Mutating an antibody against a bacterial DNA primase

The starting design is an antibody Fv that sits on DNA primase from Alphaproteobacteria, its heavy chain against a strand and the turn that follows, its light chain reaching neighbouring loops.

Target: MTQSCASTLTRSLLGPDIFGAVNAAALPRLETLCRTWAPGGVTRGAEYLALNPTRNDRSIGSFCVNLRTGRWADFATGDAGGDPIALYAYLHGLKQIDAARRLALELGVAT

Starting design: VH: QVQLVQSGAEVKKPGSSVKVSCKASGGTFEDGTMHWVRQAPGQGLEYLGYIIIWSDKANYNEKFKGRVTITADKSTSTAYMELSSLRSEDTAVYYCARTSGSAYEEALQYWGQGTMVTVSS VL: DVVMTQSPLSLPVTLGQPASISCRSSQSLLTGNGMTNLYWFQQRPGQSPRRLIYKASNRDSGVPDRFSGSGSGTDFTLKISRVEAEDVGVYYCMQQLQLPYTFGQGTKLEIK

This is the structural model for those sequences.
């Protein structure tokens, strides 16, 4: 028998896309989250610009998060991603699933 | 899963240019970075540069700055690397590589099959 | 440029025996958030490179558990606990701390 007996409650409550639920919950709060994760940045329009905490970054300008879409990049290194879970994973050195779980707890999203 | 399919082999004369294409399928093309790496026959790997696709911003190994141009066409999910003023030492297999597009993993997770570029006089 | 130095450059191994490949960087690859920007690739004969290990010690999906990476700072090791015939190829370390990203010279693994 190859079928999983994992908890039916967790699966049914979250539906098929826990990543989608967490990203959707994070997006309207993304500026606040970014100010926690990469403090001391500035918001210009829909973009949050900050020092990249993953490197010895000395000037604001290269590390950018789009607060409307959740896309982010460091233009000095080529690091980039498409959503808040990817950003959280990047900043904390985590696999996607672990980042999703931790971010869900921060946002109060049922897992 | 991401798949990268590159254009076919090319034979070029010194002083000319070559443009290699890399068509992506699977994943989300715009969310990641496309990298370019080359390998001269019997030699190791050499990094050329990247493009952050959603931004259209590219950055290059300084060794090739002024000769290499990296671009992307979002409508066809295709990235391009153009190398100009070709020399015999540019003879190499050229690879594109990227992450899964929505993943944290920024390094060279998925690779194209490679494109042999031969520069001969 | 960050210089990446591998040893040995040629590594003949008997099937079923362990193999160990060393990589040293000219500067620390540790970042401010505790991650290490060191990667390992395998290139089988006639094939494109394949990523094995990311961030010094994390095995990619589909990579057999006989492969492991370790080290921090400037000294890194890729280990294969029991070499199989399919492991023949050239192994590269790479740093992604700063542009240009640089590779080690490669270690050619062969079966004796």
């Amino acid at each position: 028998m190859t079928q999983s007996c994992a908890s039916t409650l967790t699966r049914s409550l979250l539906g098929p896309d826990i990543f989608g639920a967490v990203n959707a919950a994070a997006l309207p709060r993304l500026e606040t989250l970014c100010r926690t994760w990469a403090p001391g940045g500035v918001t210009r329009g829909a973009e949050y610009l900050a020092l990249n905490p993953t490197r010895n970054d000395r000037s604001i300008g290269s590390f950018c998060v789009n607060l409307r879409t959740g896309r982010w990049a460091d233009f000095a290194t080529g690091d980039a991603g498409g959503d808040p879970i990817a950003l959280y994973a990047y900043l904390h050195g985590l696999k996607q699933i672990d980042a999703a779980r931790r971010l869900a707890l921060e946002l109060g999203v049922a897992t | 899963q991401v798949q990268l399919v590159q254009s076919g082999a090319e034979v070029k004369k010194p002083g000319s240019s070559v443009k290699v294409s890399c068509k992506a399928s699977g994943g989300t093309f715009e969310d990641g970075t496309m990298h370019w790496v080359r390998q001269a026959p019997g030699q190791g790997l050499e990094y050329l540069g990247y493009i952050i696709i959603w931004s259209d911003k590219a950055n290059y190994n300084e060794k090739f700055k002024g000769r290499v141009t990296i671009t992307a066409d979002k409508s066809t999910s295709t990235a391009y690397m153009e190398l100009s003023s070709l020399r015999s030492e540019d003879t190499a297999v050229y690879y594109c590589a990227r992450t899964s597009g929505s993943a944290y993993e920024e390094a060279l997770q998925y690779w194209g099959q490679g494109t042999m570029v031969t520069v001969s006089s | 440029d960050v210089v990446m130095t591998q040893s040995p450059l040629s590594l003949p191994v008997t099937l079923g025996q362990p193999a160990s490949i060393s990589c040293r960087s000219s500067q620390s690859l540790l970042t401010g958030n505790g991650m290490t920007n060191l990667y390992w690739f395998q290139q089988r004969p006639g094939q494109s490179p394949r990523r094995l290990i990311y961030k010094a010690s994390n095995r990619d999906s589909g990579v057999p558990d006989r492969f492991s990476g370790s080290g921090s700072g400037t000294d890194f090791t890729l280990k294969i606990s029991r070499v199989e015939a399919e492991d023949v190829g050239v192994y590269y370390c790479m740093q992604q701390l700063q542009l240009p990203y640089t590779f080690g010279q490669g270690t050619k693994l062969e079966i004796k």

All structures and changes in binding here are computed predictions, not laboratory measurements. Numbering is sequential along each chain. Antibody residues are labelled heavy or light; the rest belong to the target.

In CDR-H2, heavy Tyr50, Ile52, Trp54, Ser55 and Lys57 cover the target stretch from Arg71 to Gly78, clustering around Phe75. Heavy Glu30 and Asp31 form salt bridges with target Arg71, while CDR-L1 rests on Thr54 and Gly93. Each new design is compared with the working design, the best so far.

Q: Heavy Ile52 lies against Ala73, Phe75 and Gly78, and heavy Ser55 against Phe75. What does heavy I52D + S55G do?

A: It is predicted to bind far worse, and no reliable pose emerges. Burying a carboxylate against a nonpolar patch is a likely cost, though glycine may also loosen the loop.

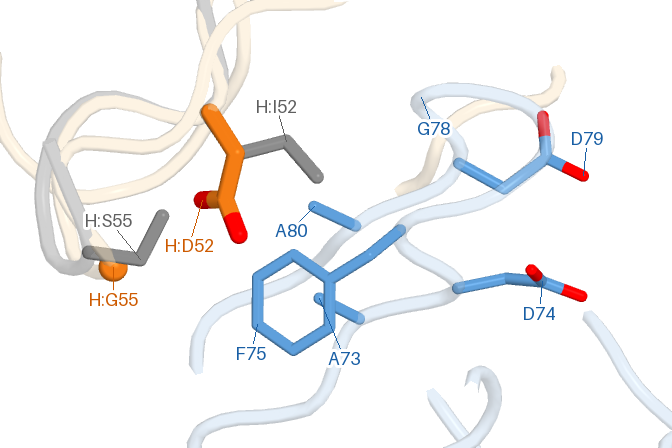
Heavy I52D + S55G is laid onto the earlier pose, with old side chains gray, new ones orange and target residues, including Ala73, Phe75 and Gly78, blue. Only one of the repeated predictions is pictured each time, with dashes for its possible hydrogen bonds; the text counts only contacts that most of the models share.

Q: Heavy Asn59 grazes Phe75 and Ala76, and heavy Tyr104 leans on Tyr90. How does heavy N59P + Y104F fare?

A: It comes out behind in the prediction. The proline has no lasting contact and the phenylalanine only brushes Tyr90. Despite new light-chain contacts, the heavy chain loses some of its hold on Thr77 and Gly78, perhaps because proline disturbs CDR-H2.

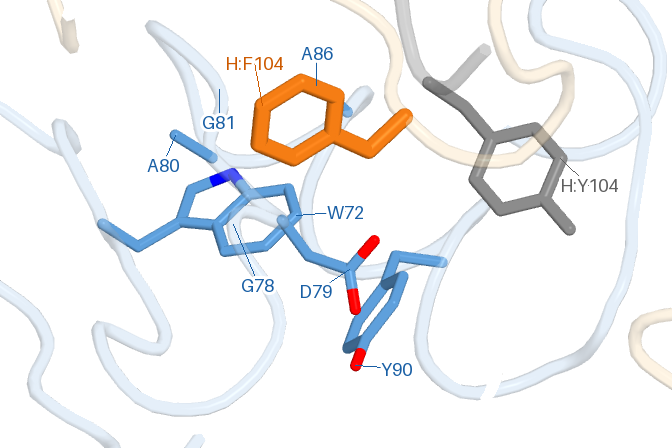
Heavy Y104F is shown with target Trp72, Ala86 and Tyr90.

Q: Light Gly32 skims Pro53 and Thr54. What happens with light G32Q?

A: Predicted affinity is essentially unchanged. Glutamine only grazes Pro53, Arg55 and Asn56, apparently adding little, and the starting design stays.

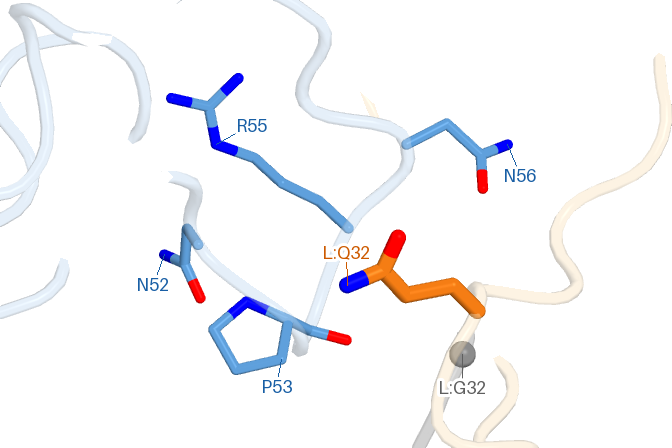
Light G32Q is shown with target Pro53, Arg55 and Asn56.

Q: Heavy Tyr104 contacts Tyr90, while light Thr31 rests on Thr54 and hydrogen-bonds to its backbone. What about heavy Y104G + light T31R?

A: Predicted affinity is higher, and this becomes the working design. Arginine keeps the Thr54 contacts, adds hydrogen bonds to Thr54 and Tyr90, and forms a salt bridge with Asp79. Light Gly32 also gains a backbone bond to Thr54. These gains plausibly outweigh repulsion from nearby Arg55. The new glycine just brushes Ala89 and Leu94, but may help by clearing room around Tyr90.

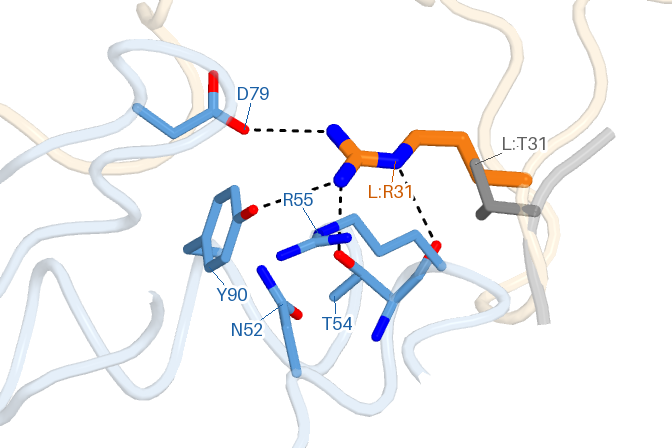
Light T31R is shown with target Thr54, Arg55, Asp79 and Tyr90.

Q: Light Tyr54, in the framework, only just reaches Lys95. Does light Y54H matter?

A: The prediction stays level, and the mutation is not kept. Histidine makes no consistent contact, suggesting that this edge contributes little.

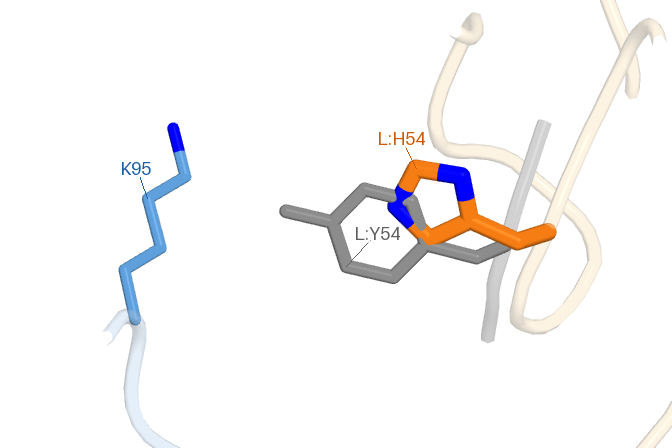
Light Y54H is shown with target Lys95.

Q: Heavy Gly27 lies in CDR-H1 without a regular target partner. What follows from heavy G27T?

A: Predicted binding is about the same, probably because threonine finds no partner either. The glycine stays.

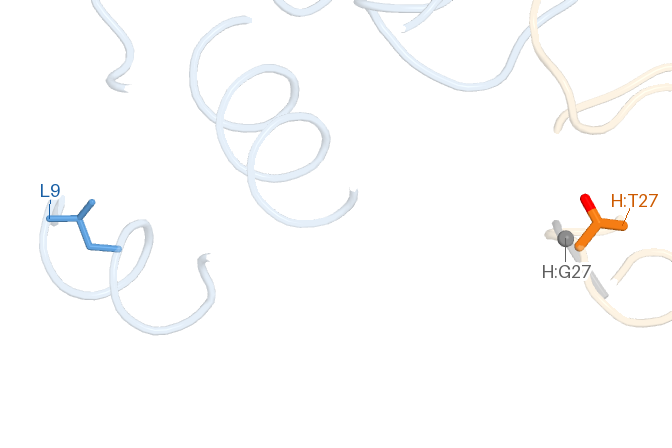
Heavy G27T is shown with target Leu9.

Q: Neither heavy Ile53 nor light Leu97 holds a contact with the target. How does heavy I53P + light L97V compare?

A: It comes out ahead in the prediction, and both mutations join the working design. Neither new residue engages the target, and heavy Ser102 loses a hydrogen bond to Gln96, so the contacts do not explain the gain. An effect on loop shape is possible.

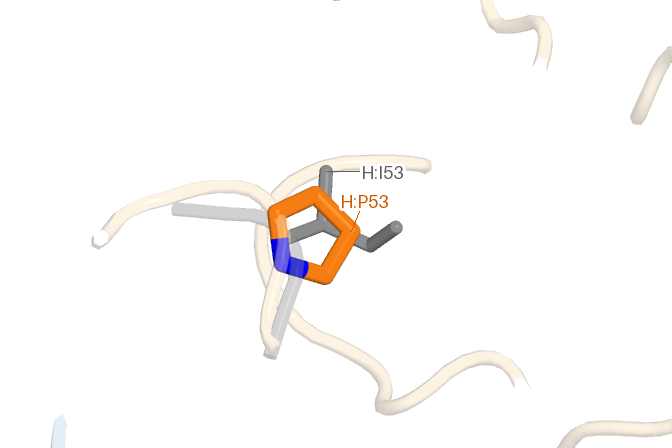
Heavy I53P is shown with no target residue near enough to draw.

Q: Heavy Trp54 spans Arg71, Trp72, Ala73 and Phe75, while heavy Ser102 grazes Asp83, Ala86 and Gln96. What does heavy W54F + S102E bring?

A: Predicted affinity is lower. Phenylalanine covers only Arg71 and Ala73, and glutamate merely brushes Gln96. The smaller ring is a likely cause, though the added charge may share the blame.

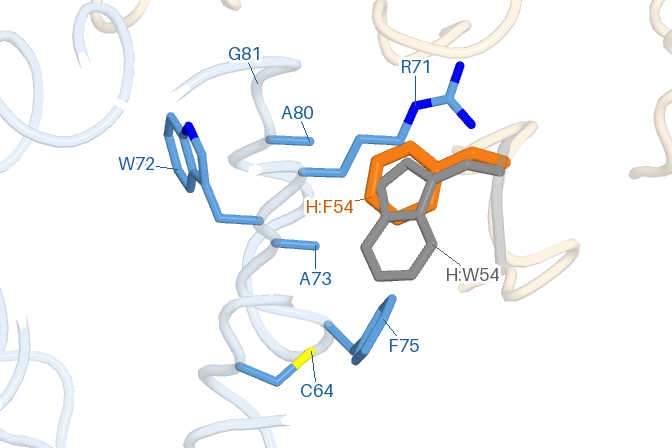
Heavy W54F is shown with target Arg71, Trp72, Ala73 and Phe75.

Q: Heavy Gly104 now has no stable contact, and light Arg31 bonds with Thr54, Tyr90 and Asp79. Where does heavy G104N + light R31K land?

A: It roughly ties in the prediction and is not adopted. Lysine loses the hydrogen bonds but still lies on Thr54 and pairs with Asp79, while asparagine meets Ala80. The positive charge may be what counts, or the asparagine may offset a loss.

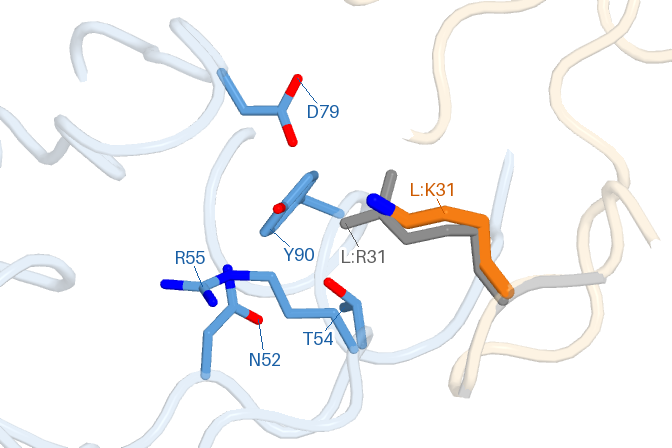
Light R31K is shown with target Thr54, Asp79 and Tyr90.

Q: Heavy Tyr50 lies over Thr77 and Gly78, hydrogen-bonding to their backbone and that of Phe75. Light Arg31 pairs with Asp79. What about heavy Y50T + light R31Y?

A: The design falls far behind in the prediction. Threonine does not reach the target, and heavy Thr33 and Ile52 lose contacts with Gly78. The new tyrosine touches Thr54 and Tyr90 and hydrogen-bonds to Asp79, but cannot form a salt bridge. Both chains probably lose an anchor.

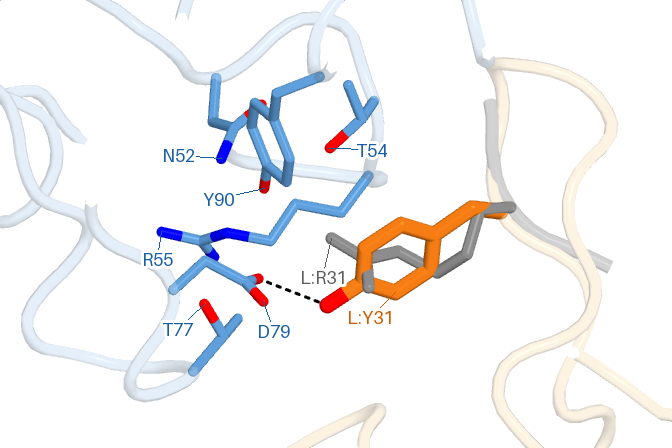
Light R31Y is shown with target Thr54, Thr77, Asp79 and Tyr90.

Q: With heavy Tyr50 on that same turn and heavy Ser55 against Phe75, what does heavy Y50T + S55N do?

A: It is predicted to bind worse. Asparagine still meets Phe75, but threonine sits clear of the target and the pose shifts. Heavy Thr33 and Ile52 again let go of Gly78, which suggests that the tyrosine helps seat its neighbours.

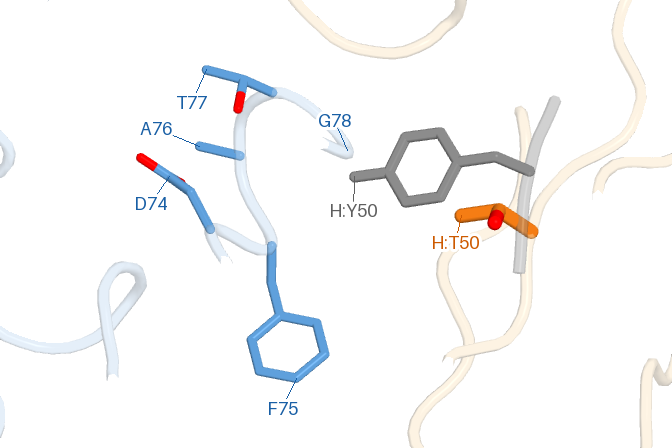
Heavy Y50T is shown with target Phe75, Thr77 and Gly78.

Q: Heavy Asp31 forms a salt bridge with Arg71 and touches Gly82. How does heavy D31L fare?

A: Predicted affinity drops. Leucine lies against both residues but cannot pair with the arginine's charge. With only one mutation involved, this is good evidence that nonpolar contact does not replace the salt bridge.

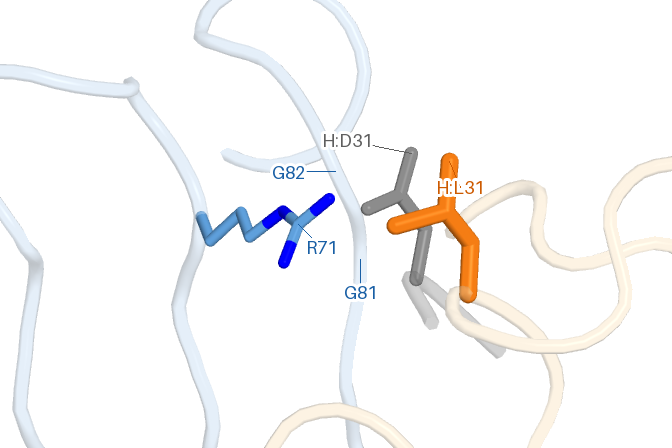
Heavy D31L is shown with target Arg71, Gly81 and Gly82.

Q: Heavy Thr33 sits against Gly78 and hydrogen-bonds to its backbone. What happens with heavy T33N?

A: The prediction puts it behind. Asparagine keeps the bond but not the close fit. Heavy Glu30 also loses its salt bridge with Arg71, and heavy Tyr50 its hold on Thr77. Compact, branched threonine seems to suit this space better.

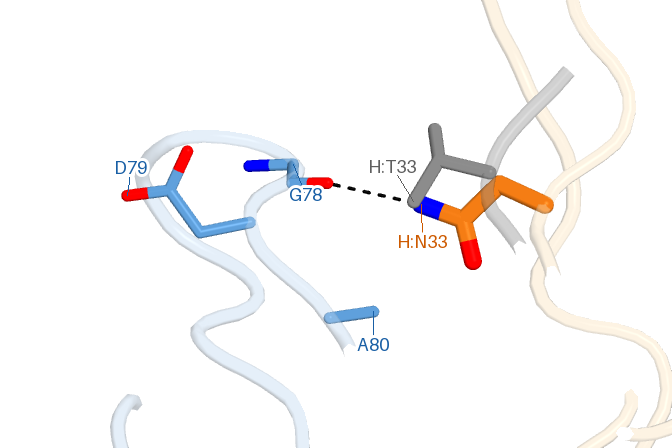
Heavy T33N is shown with target Gly78, Asp79 and Ala80.

Q: Heavy Lys57 lies along Phe75, and light Tyr101 hydrogen-bonds to the Thr77 backbone. What comes of heavy K57R + light Y101L?

A: Predicted affinity hardly moves, and the working design stands. Arginine keeps the Phe75 contact, leucine has no lasting partner, and heavy Tyr50 loses bonds to Thr77 and Gly78. New contacts may compensate: light Leu99 meets Ala76 and Thr77, and light Asn33 meets His92.

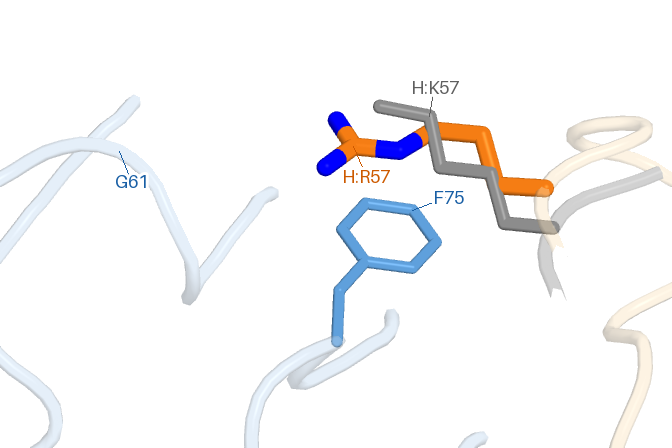
Heavy K57R is shown with target Gly61 and Phe75.

Q: Heavy Glu30 pairs with Arg71, as light Arg31 does with Asp79. How does heavy E30I + light R31Y compare?

A: Predicted affinity is far lower. Isoleucine scarcely reaches Arg71, and tyrosine rests on Thr54 and Arg55 without engaging Asp79. Removing a salt bridge from each chain is the likely reason, though their shares cannot be separated.

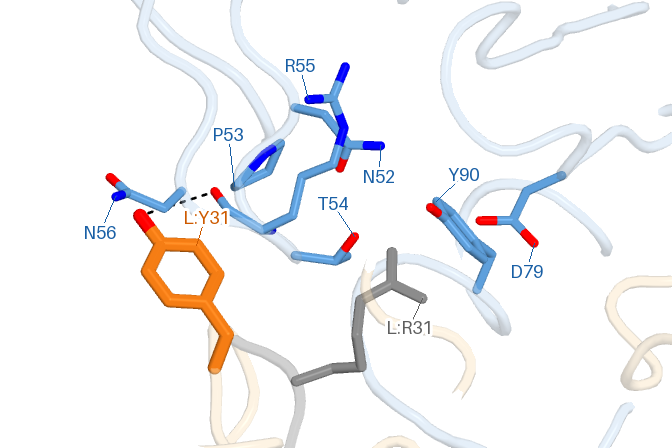
Light R31Y is shown with target Thr54, Arg55 and Asp79.

Q: Heavy Lys57 touches Phe75, and light Arg31 links Thr54, Asp79 and Tyr90. What about heavy K57R + light R31A?

A: This design is predicted to bind worse. The new arginine still meets Phe75, alanine touches only Thr54 and Arg55, and the pose shifts, with new bonds to Asn56 and Gln96. Since heavy K57R is tolerated in another pairing, losing the Asp79 salt bridge is the likelier cause.

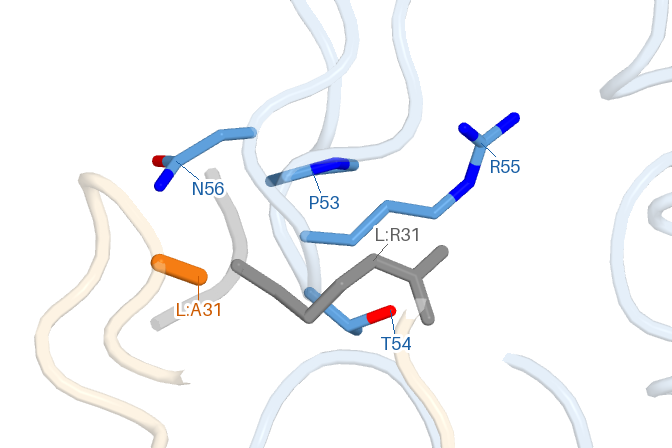
Light R31A is shown with target Thr54, Arg55 and Asn56, the old binder laid onto the new pose.

Q: Light Gln96 hydrogen-bonds to Asp79. What does light Q96S do?

A: It is predicted to bind better and becomes the working design. Serine makes no persistent contact, heavy Tyr50 loses its bonds to Thr77 and Gly78, and light Arg31 lies close to the like-charged Arg55. None of this explains the gain, although a smaller side chain might ease crowding around Asp79.

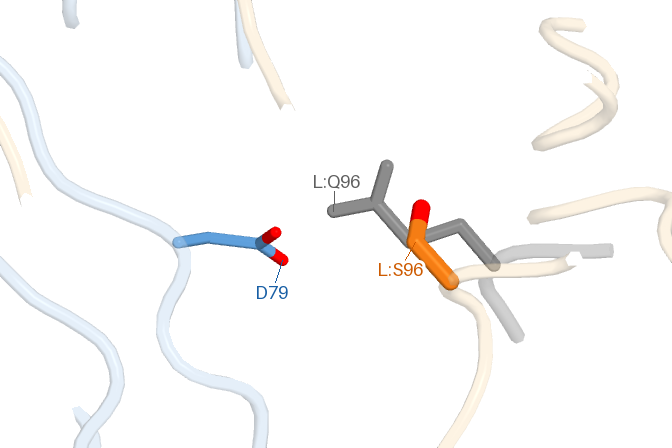
Light Q96S is shown with target Asp79.

That design is the best overall and comes out far ahead of the start in the prediction. It carries heavy I53P + Y104G and light T31R + Q96S + L97V.

Final design: VH: QVQLVQSGAEVKKPGSSVKVSCKASGGTFEDGTMHWVRQAPGQGLEYLGYIIPWSDKANYNEKFKGRVTITADKSTSTAYMELSSLRSEDTAVYYCARTSGSAGEEALQYWGQGTMVTVSS VL: DVVMTQSPLSLPVTLGQPASISCRSSQSLLRGNGMTNLYWFQQRPGQSPRRLIYKASNRDSGVPDRFSGSGSGTDFTLKISRVEAEDVGVYYCMQSVQLPYTFGQGTKLEIK

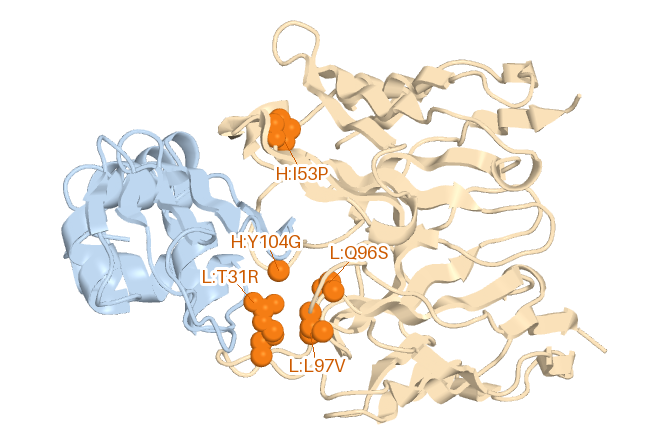
The final complex is shown with the target pale blue, the binder pale orange and the side chains that differ from the start as orange spheres.

On this target, the predictions favor complementary charges on either side of a nonpolar patch. Target Arg71 calls for an acidic side chain at heavy 31, and probably at heavy 30. Target Asp79 calls for a long, positive one at light 31, either arginine or apparently lysine. Between them, the surface from Ala73 to Gly78 suits threonine at heavy 33 and, judging from paired mutations, tyrosine at heavy 50, isoleucine at heavy 52 and tryptophan at heavy 54.

The predictions also prefer a small serine to glutamine at light 96, while heavy Pro53, heavy Gly104 and light Val97 have support only as members of pairs. They argue against removing the salt bridges, putting an acid at heavy 52 or shrinking the aromatic residues of CDR-H2. Individual hydrogen bonds appear easier to give up than either the charge pairs or the close fit around target Phe75 and Gly78.